# Shaping a minibinder for a PTS EIIA domain

The site on this PTS EIIA type-2 domain-containing protein from Leptotrichiaceae mixes greasy side chains with charged and polar ones. A binder must cover the former without stripping water from the latter and leaving them unpartnered.

The target sequence: MLKDVLFDDTTLIDIDIKDKIDLFTKITKISKEKGYISDEQGVIEDFYAKEQNTETYLGTECAIPHARSSRILKNVIFFVRVKNSIKWSDEDNAKFIFAILAKENDVDKHIDMLMAVSKKVLDPKVLDVLRKSNSREEILDILCK

The starting binder, 63 residues long: MLSEEEKKEIAREVAKELGEEFIKLAKEYYSDEEIPKGFKVFLKNLKLFFNIINGGKDDFDFF

Computed backbone of the complex, before any changes:
């Protein structure tokens, strides 16, 4: 499941991110360059609209920001391990971000992507690898297995 | 746009699938101290699913 939506160019390991806006800016820049979205600023706004209406921090240093709109041309997940944890809410800092980009008319795929991510976030063995590994290949393997 | 009955059916399927995964993980890999924390993560995931199913609104009674 994740192997179909998580790519080498959407797997960002130990990148230097200041805050949520910096994160979303980097994600949407890559997405536009790769043809996954039609509008960088519009998708940033899509992410923030969801952040205002639902809690996207799950605990265990993980956050799942998500956007579904017509500006999204391809169903994609970004996995991001930030170099230094970023503030996600007043009480919570995120180290691992699973950003979901979903096509507007594809609720079933959006649900499938979240299910695949949720099963990984619940698994302590996966989280241990994500926290400790310095191998891009190992990280991709544990997420896509 | 999903009907109310479609939303409930999808919500039940999600709760079953994720709940079975949580139980499996809790039995095999969680210590007693980890179980309450893992359960909170499980509940937060369910809330995200139900929000998505209900078009971004939290007013759906899925239980």
């Amino acid at each position: 499941m994740l192997k179909d939506v998580l790519f080498d160019d959407t797997t960002l390991i130990d990148i230097d991110i200041k805050d949520k806006i910096d994160l979303f800016t980097k994600i949407t820049k890559i997405s536009k360059e790769k043809g996954y979205i039609s509008d960088e600023q519009g998708v940033i706004e899509d992410f923030y609209a969801k952040e205002q209406n639902t809690e996207t921090y799950l605990g265990t240093e993980c956050a799942i920001p998500h956007a579904r709109s017509s500006r999204i041309l391809k169903n994609v997940i970004f996995f991001v391990r930030v170099k230094n944890s970023i503030k996600w809410s007043d009480e919570d800092n995120a180290k691992f971000i699973f950003a979901i980009l979903a096509k507007e008319n594809d609720v079933d795929k959006h649900i499938d992507m979240l299910m695949a991510v949720s099963k990984k976030v619940l698994d302590p063995k996966v989280l241990d690898v994500l926290r400790k590994s310095n191998s891009r290949e190992e990280i991709l393997d544990i997420l896509c297995k | 746009m999903l009907s109310e009955e479609e939303k409930k059916e999808i919500a039940r399927e999600v709760a079953k699938e994720l709940g079975e995964e949580f139980i499996k993980l809790a039995k095999e890999y969680y210590s007693d101290e980890e179980i309450p924390k893992g359960f909170k993560v499980f509940l937060k995931n369910l809330k995200l699913f139900f929000n998505i199913i209900n078009g971004g609104k939290d007013d759906f009674d899925f239980f």

All structures and binding effects here, however plausible, are computed rather than measured. Each step makes substitutions in the running best binder, and they carry forward only when it improves.

1. Problem: Binder E21 touches target K119, and I52 touches target H66 and H110. With E to L at position 21 and I to V at position 52, does binding tighten or loosen? Solution: It is predicted to loosen sharply, with no reliable bound structure to show why.

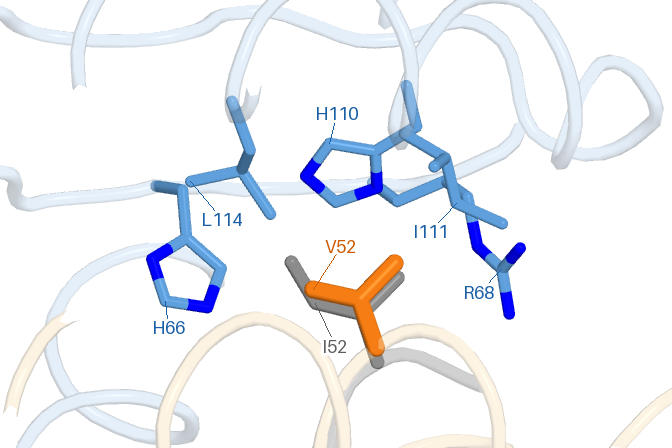
I to V at position 52 near target H66 and H110, with the old side chain gray, the new orange and target residues blue. Throughout, dashed lines are the polar contacts of just the one model drawn; some don't hold up in repeat predictions, and the text doesn't count them.

2. Problem: Binder K44 pairs with target E55, F49 covers target I111, L114 and M115, and I52 meets target H110. How does K to Q at position 44, F to Y at 49 and I to T at 52 stack up? Solution: Far behind in predicted binding, with no dependable pose. Losing a salt bridge while bringing hydroxyls to greasy surface may be costly.

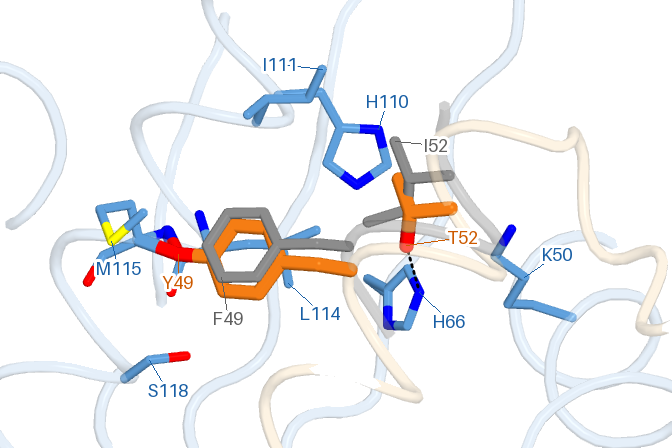
F to Y at position 49 and I to T at 52, near target H110 and L114.

3. Problem: Binder L48 rests on target L114, and I52 on target H66 and H110. Does binding drop with L to Q at position 48 and I to V at 52? Solution: No, it is predicted to climb, and both carry forward. Q48 hydrogen-bonds to target H66 and the E55 backbone, while V52 keeps target H110. The amide plausibly satisfies polar groups that leucine cannot, though neither substitution is tested alone.

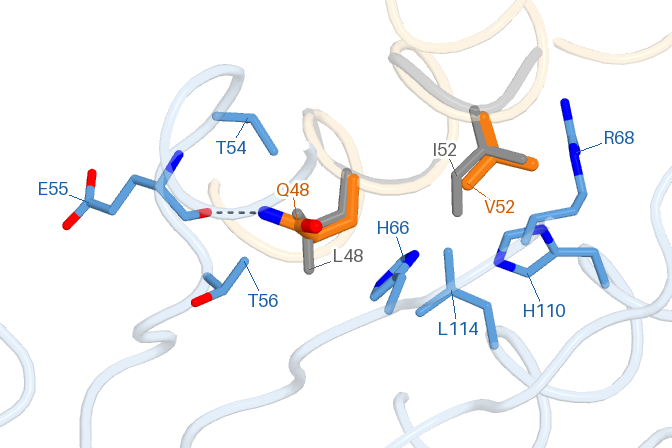
L to Q at position 48 and I to V at 52, near target E55, H66 and H110.

4. Problem: Binder E21 touches target K119, F49 covers target L114, and the G56 backbone hydrogen-bonds to target N53. How would binding shift with E to F at position 21, F to L at 49 and G to N at 56? Solution: It is predicted to weaken greatly. No trustworthy pose emerges, so the cause stays unclear.

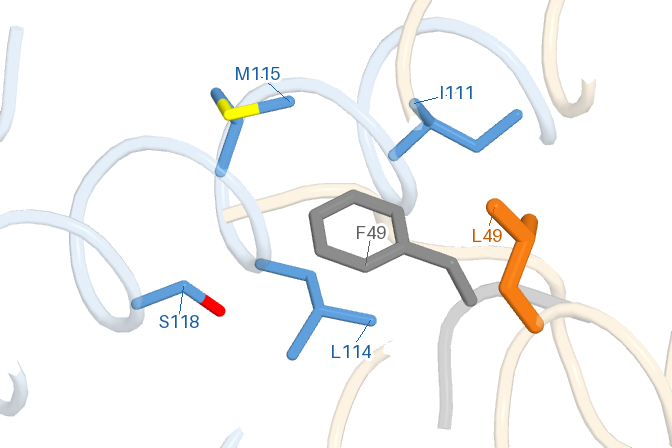
F to L at position 49, overlaid on the earlier pose near target L114 and M115.

5. Problem: Binder L2 grazes target V107, and G38 grazes target L122. Is L to Y at position 2 with G to M at 38 a gain, a loss or neutral? Solution: A predicted gain, and both are kept. Y2 lies against target V107 and I111 and hydrogen-bonds to D108, while M38 reaches target T60 and L122. The larger side chains probably fill unused space.

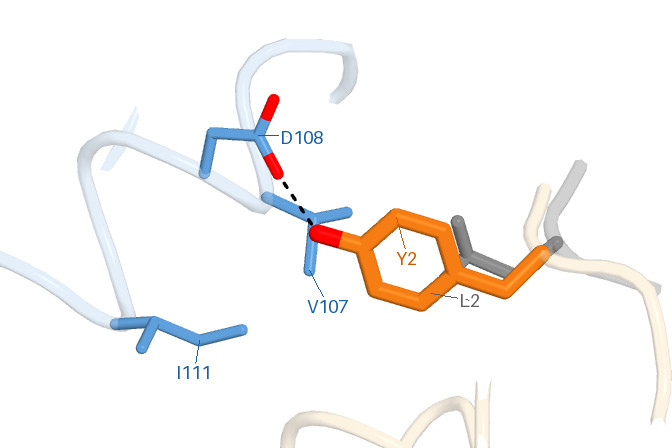
L to Y at position 2, near target V107, D108 and I111.

6. Problem: Binder E34 has no steady partner, while F49 contacts target I111, L114, M115 and S118. Is E to M at position 34 with F to L at 49 an improvement? Solution: No, predicted binding is roughly equal. M34 reaches target P124, while L49 gives up only target S118. Small gains and losses may cancel.

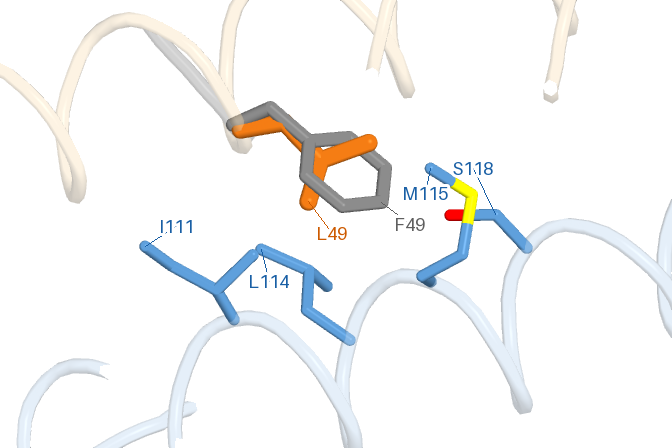
F to L at position 49, near target I111, L114 and M115.

7. Problem: Binder F42 leans on target L122, and D58 brushes target N53 and T54. Do F to R at position 42 and D to N at 58 tighten or loosen binding? Solution: They loosen it severely in the prediction, leaving no credible pose. A charge beside the target's leucine is a plausible cause.

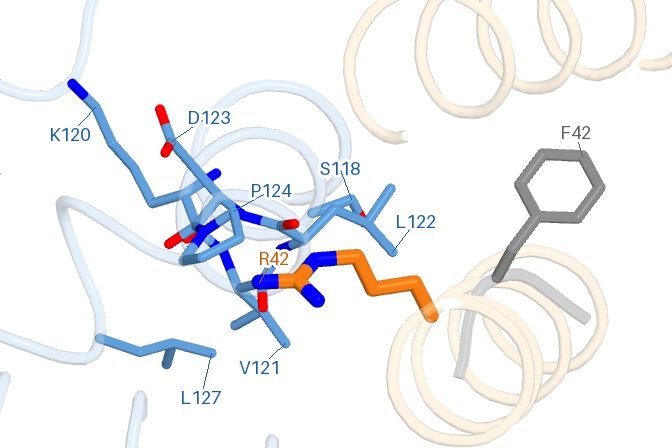
F to R at position 42, overlaid on the earlier pose near target L122.

8. Problem: Binder F42 and F49 cover target L122 and M115 respectively, and N51 hydrogen-bonds to target K50 and N53. How does F to K at position 42, F to H at 49 and N to R at 51 compare? Solution: Far behind in predicted binding, without a settled pose. Polar replacements probably suit the greasy surface poorly, and arginine may repel target K50.

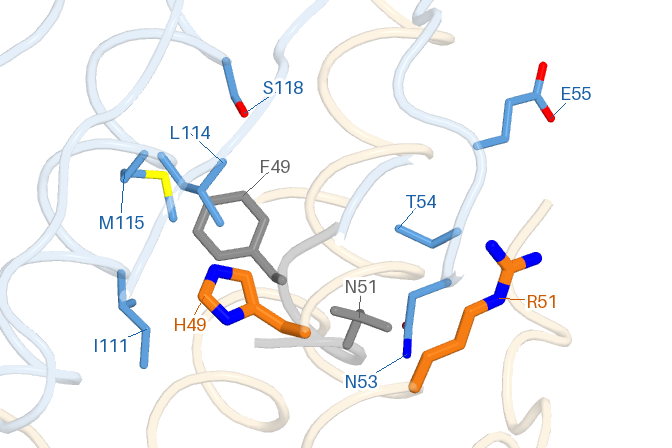
F to H at position 49 and N to R at 51, overlaid on the earlier pose near target N53 and L114.

9. Problem: Binder I10 skims target I111, Y29 meets target P124 and K125, and D61 has no steady partner. Does binding drop with I to K at position 10, Y to R at 29 and D to P at 61? Solution: No, it is predicted to hold steady. K10 contacts target I111. R29 forms a salt bridge with target D123, perhaps offset by repulsion from target K125.

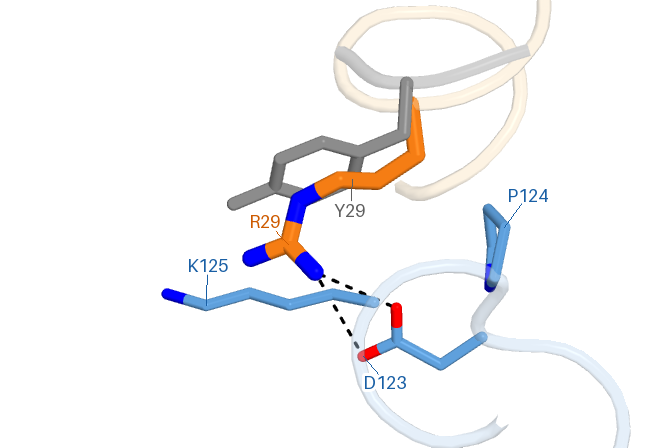
Y to R at position 29, near target D123, P124 and K125.

10. Problem: Binder L18 nestles among target M115, S118 and L122, I53 touches target I111, and D58 brushes target T54. How would binding shift with L to F at position 18, I to L at 53 and D to A at 58? Solution: It is expected to weaken drastically, with no reliable pose. The ring may be too bulky for leucine's place.

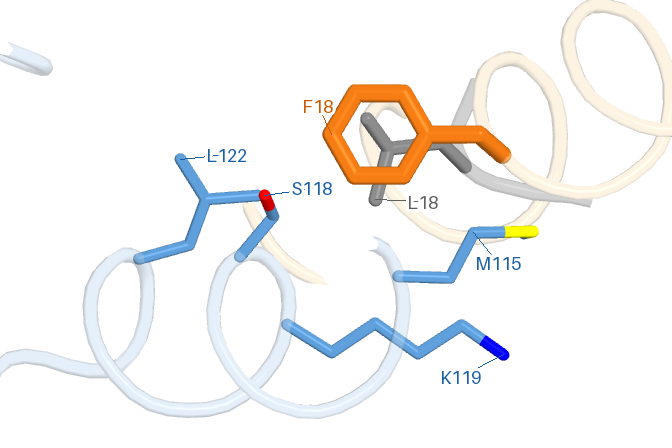
L to F at position 18, near target M115, S118 and L122.

11. Problem: Binder E17 forms a salt bridge with target K119, and D58 grazes target N53. Is E to W at position 17 with D to N at 58 a gain, a loss or neutral? Solution: A predicted loss. N58 hydrogen-bonds to the target N53 backbone, but the salt bridge disappears and binder V14 and L18 leave target M115. Tryptophan's packing apparently cannot compensate.

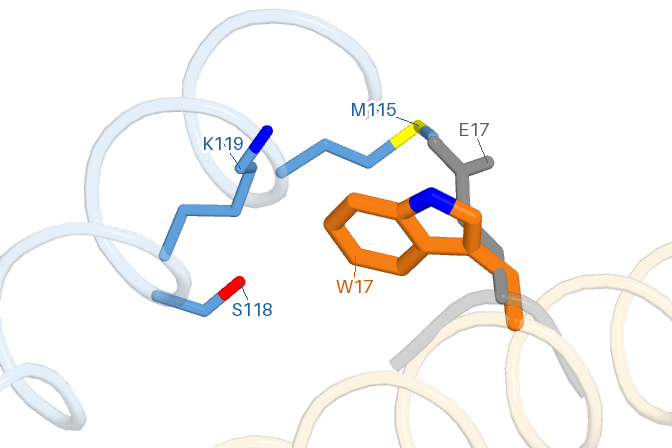
E to W at position 17, near target M115 and K119.

12. Problem: Binder L18 contacts target M115, S118 and L122, and E21 touches target K119. Does L to Q at position 18 with E to L at 21 improve on the running best? Solution: No, predicted binding falls. Q18 hydrogen-bonds to target S118 and L21 reaches target L122, but binder E17 loses its salt bridge. That and the lost packing at position 18 probably outweigh the additions.

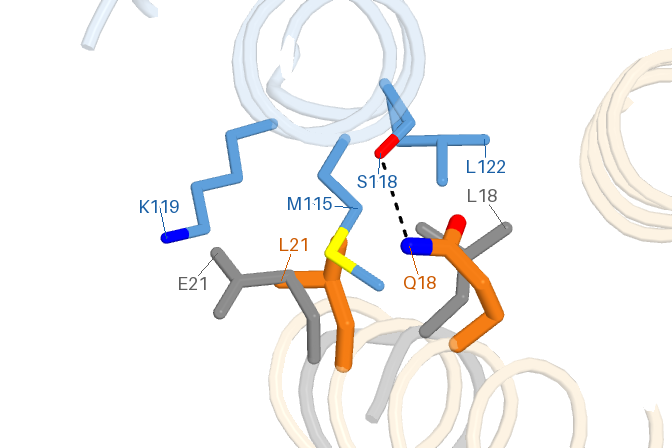
L to Q at position 18 and E to L at 21, near target S118, K119 and L122.

13. Problem: Binder Y29 rests on target P124 and K125, and K44 pairs with target E55. With Y to N at position 29 and K to F at 44, is binding tightened or loosened? Solution: Loosened, as modelled. N29 retains only target P124, and F44 only target L58. Reduced packing and the missing charge pair may both matter.

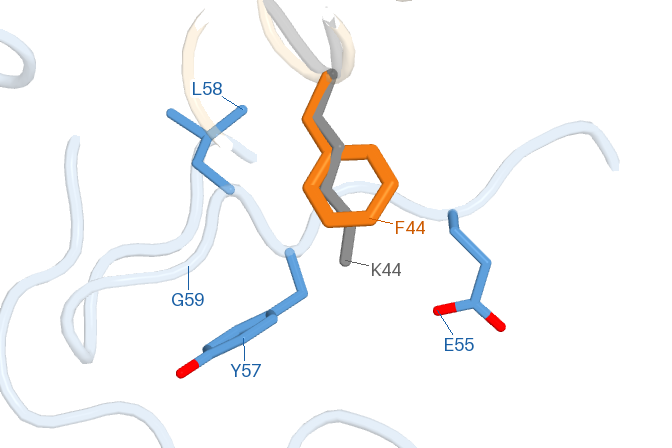
K to F at position 44, near target E55 and L58.

14. Problem: Binder E17 pairs with target K119, and Y30 hydrogen-bonds to the target L122 backbone. How does E to W at position 17 with Y to K at 30 stack up? Solution: Behind the running best in predicted binding. W17 touches only target M115, and K30 finds no steady partner. New polar contacts from binder E28 and Y29 seemingly cannot replace the two lost anchors.

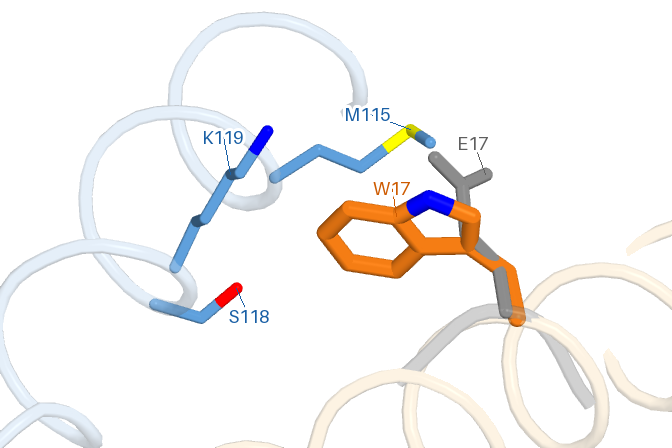
E to W at position 17, near target M115, S118 and K119.

15. Problem: Binder I10 skims target I111, Y29 meets target P124 and K125, and F49 covers target I111, L114, M115 and S118. Does binding drop with I to K at position 10, Y to R at 29 and F to L at 49? Solution: No, it is predicted to climb, and all three carry forward. R29 pairs with target D123, L49 keeps the greasy contacts, and binder K10 and V52 pack against target I111. These substitutions give no gain with other companions in steps 6 and 9, so the benefit may lie in their combination.

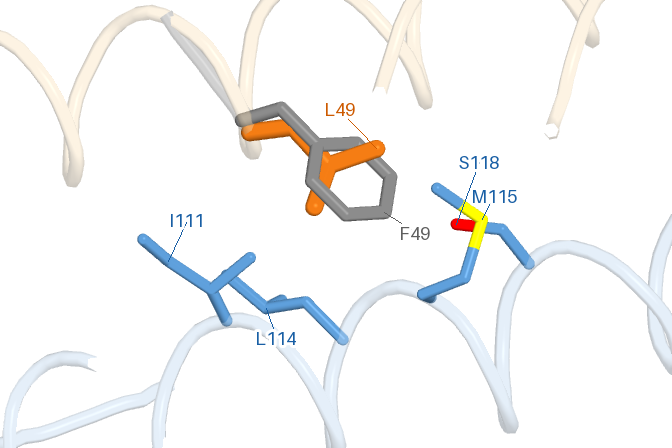
F to L at position 49, near target I111, L114 and M115.

16. Problem: Binder L18 sits against target M115 and L122, and R29 pairs with target D123. How would binding shift with L to V at position 18 and R to F at 29? Solution: It is predicted to weaken greatly, with no convincing pose. Valine may be too short, and phenylalanine cannot form the salt bridge.

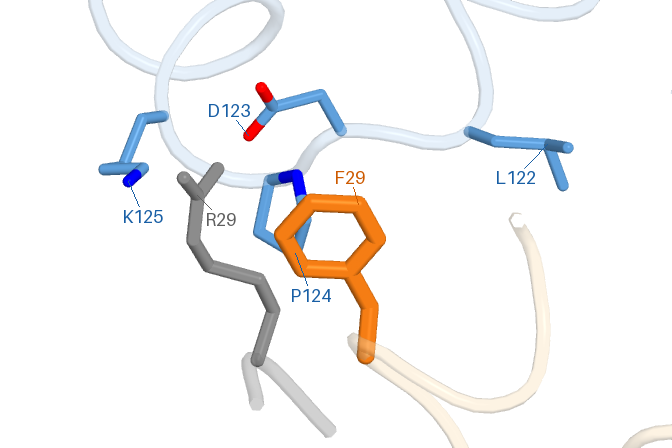
R to F at position 29, near target D123 and P124.

17. Problem: Binder M38 touches target T60 and L122, and the G56 backbone hydrogen-bonds to target N53. Is M to W at position 38 with G to Q at 56 a gain, a loss or neutral? Solution: A large predicted loss, with the pose uncertain. Tryptophan may crowd the site, or the loop may need glycine's flexibility.

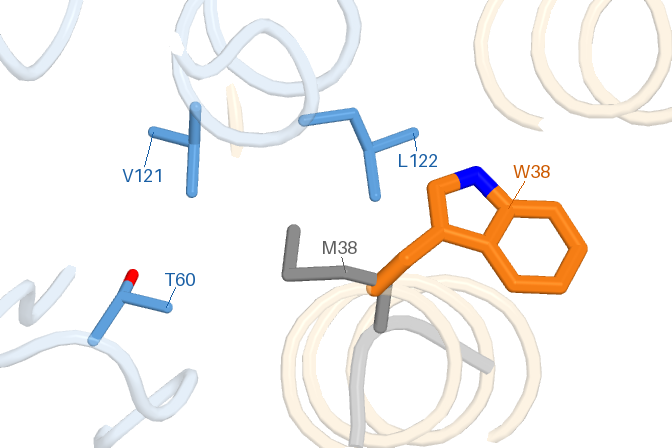
M to W at position 38, overlaid on the earlier pose near target T60 and L122.

18. Problem: Binder Y2 hydrogen-bonds to target D108, R29 pairs with target D123, and N51 bonds to target K50 and N53. Is Y to D at position 2, R to I at 29 and N to G at 51 an improvement? Solution: No, predicted binding is far worse, with no dependable pose. All three polar links are probably lost, and aspartate may repel target D108.

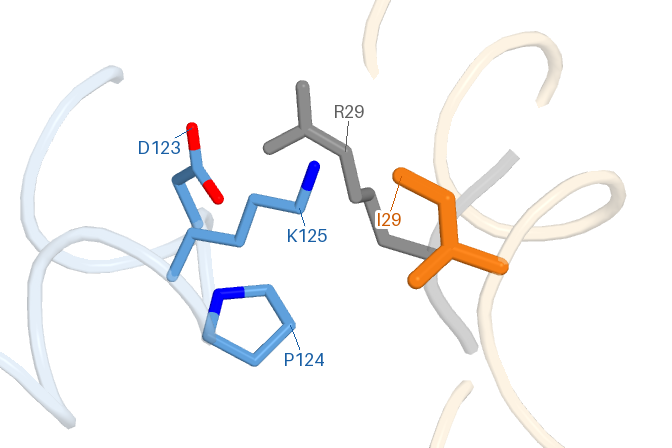
R to I at position 29, overlaid on the earlier pose near target D123 and K125.

19. Problem: Binder N51 hydrogen-bonds to target K50 and N53, and I53 touches target I111. Do N to Q at position 51 and I to L at 53 tighten or loosen binding? Solution: They are predicted to loosen it. L53 keeps target I111, but Q51 merely touches target T54, and binder G56 loses its backbone hydrogen bond. The longer amide may overshoot its partners.

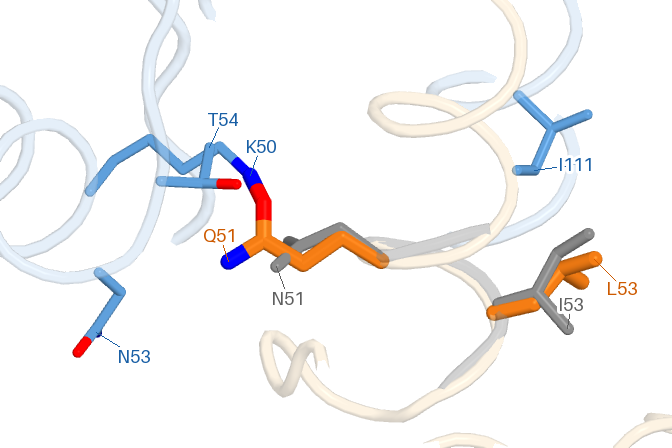
N to Q at position 51 and I to L at 53, near target K50, N53 and I111.

The overall best comes from step 15 and is predicted to bind far better than the start, with a confidently modelled interface. Its new residues are Y2, K10, R29, M38, Q48, L49 and V52.

Its sequence: MYSEEEKKEKAREVAKELGEEFIKLAKERYSDEEIPKMFKVFLKNLKQLFNVINGGKDDFDFF

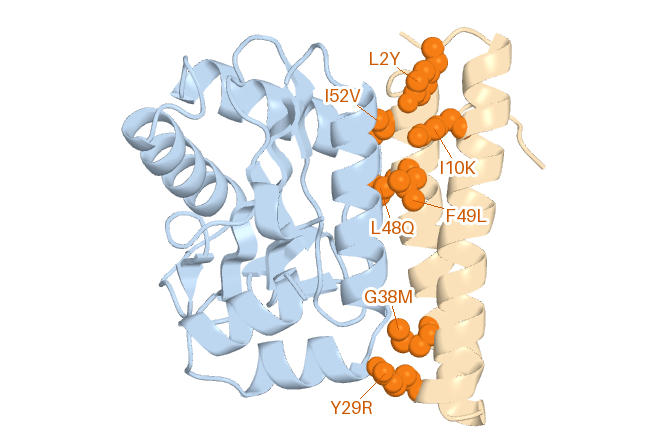
The final complex, with the target pale blue, the binder pale orange and side chains that differ from the start as orange spheres.

The predictions favor a fitted hydrophobic core: binder L18, L49 and V52 over the target stretch containing I111, L114 and M115, with binder M38 and F42 on target L122. Around it, they favor matched polar partners. Binder Y2 meets target D108, Y30 the target L122 backbone, N45 target S118, Q48 target H66 and E55, and N51 target K50 and N53. Binder E17, R29 and K44 form salt bridges with target K119, D123 and E55, respectively.

Because the substitutions come in groups, individual blame is tentative. Still, the predictions argue against charge at binder position 42, resizing or adding polarity to L18, trading salt bridges for aromatic bulk, and replacing N51 or G56.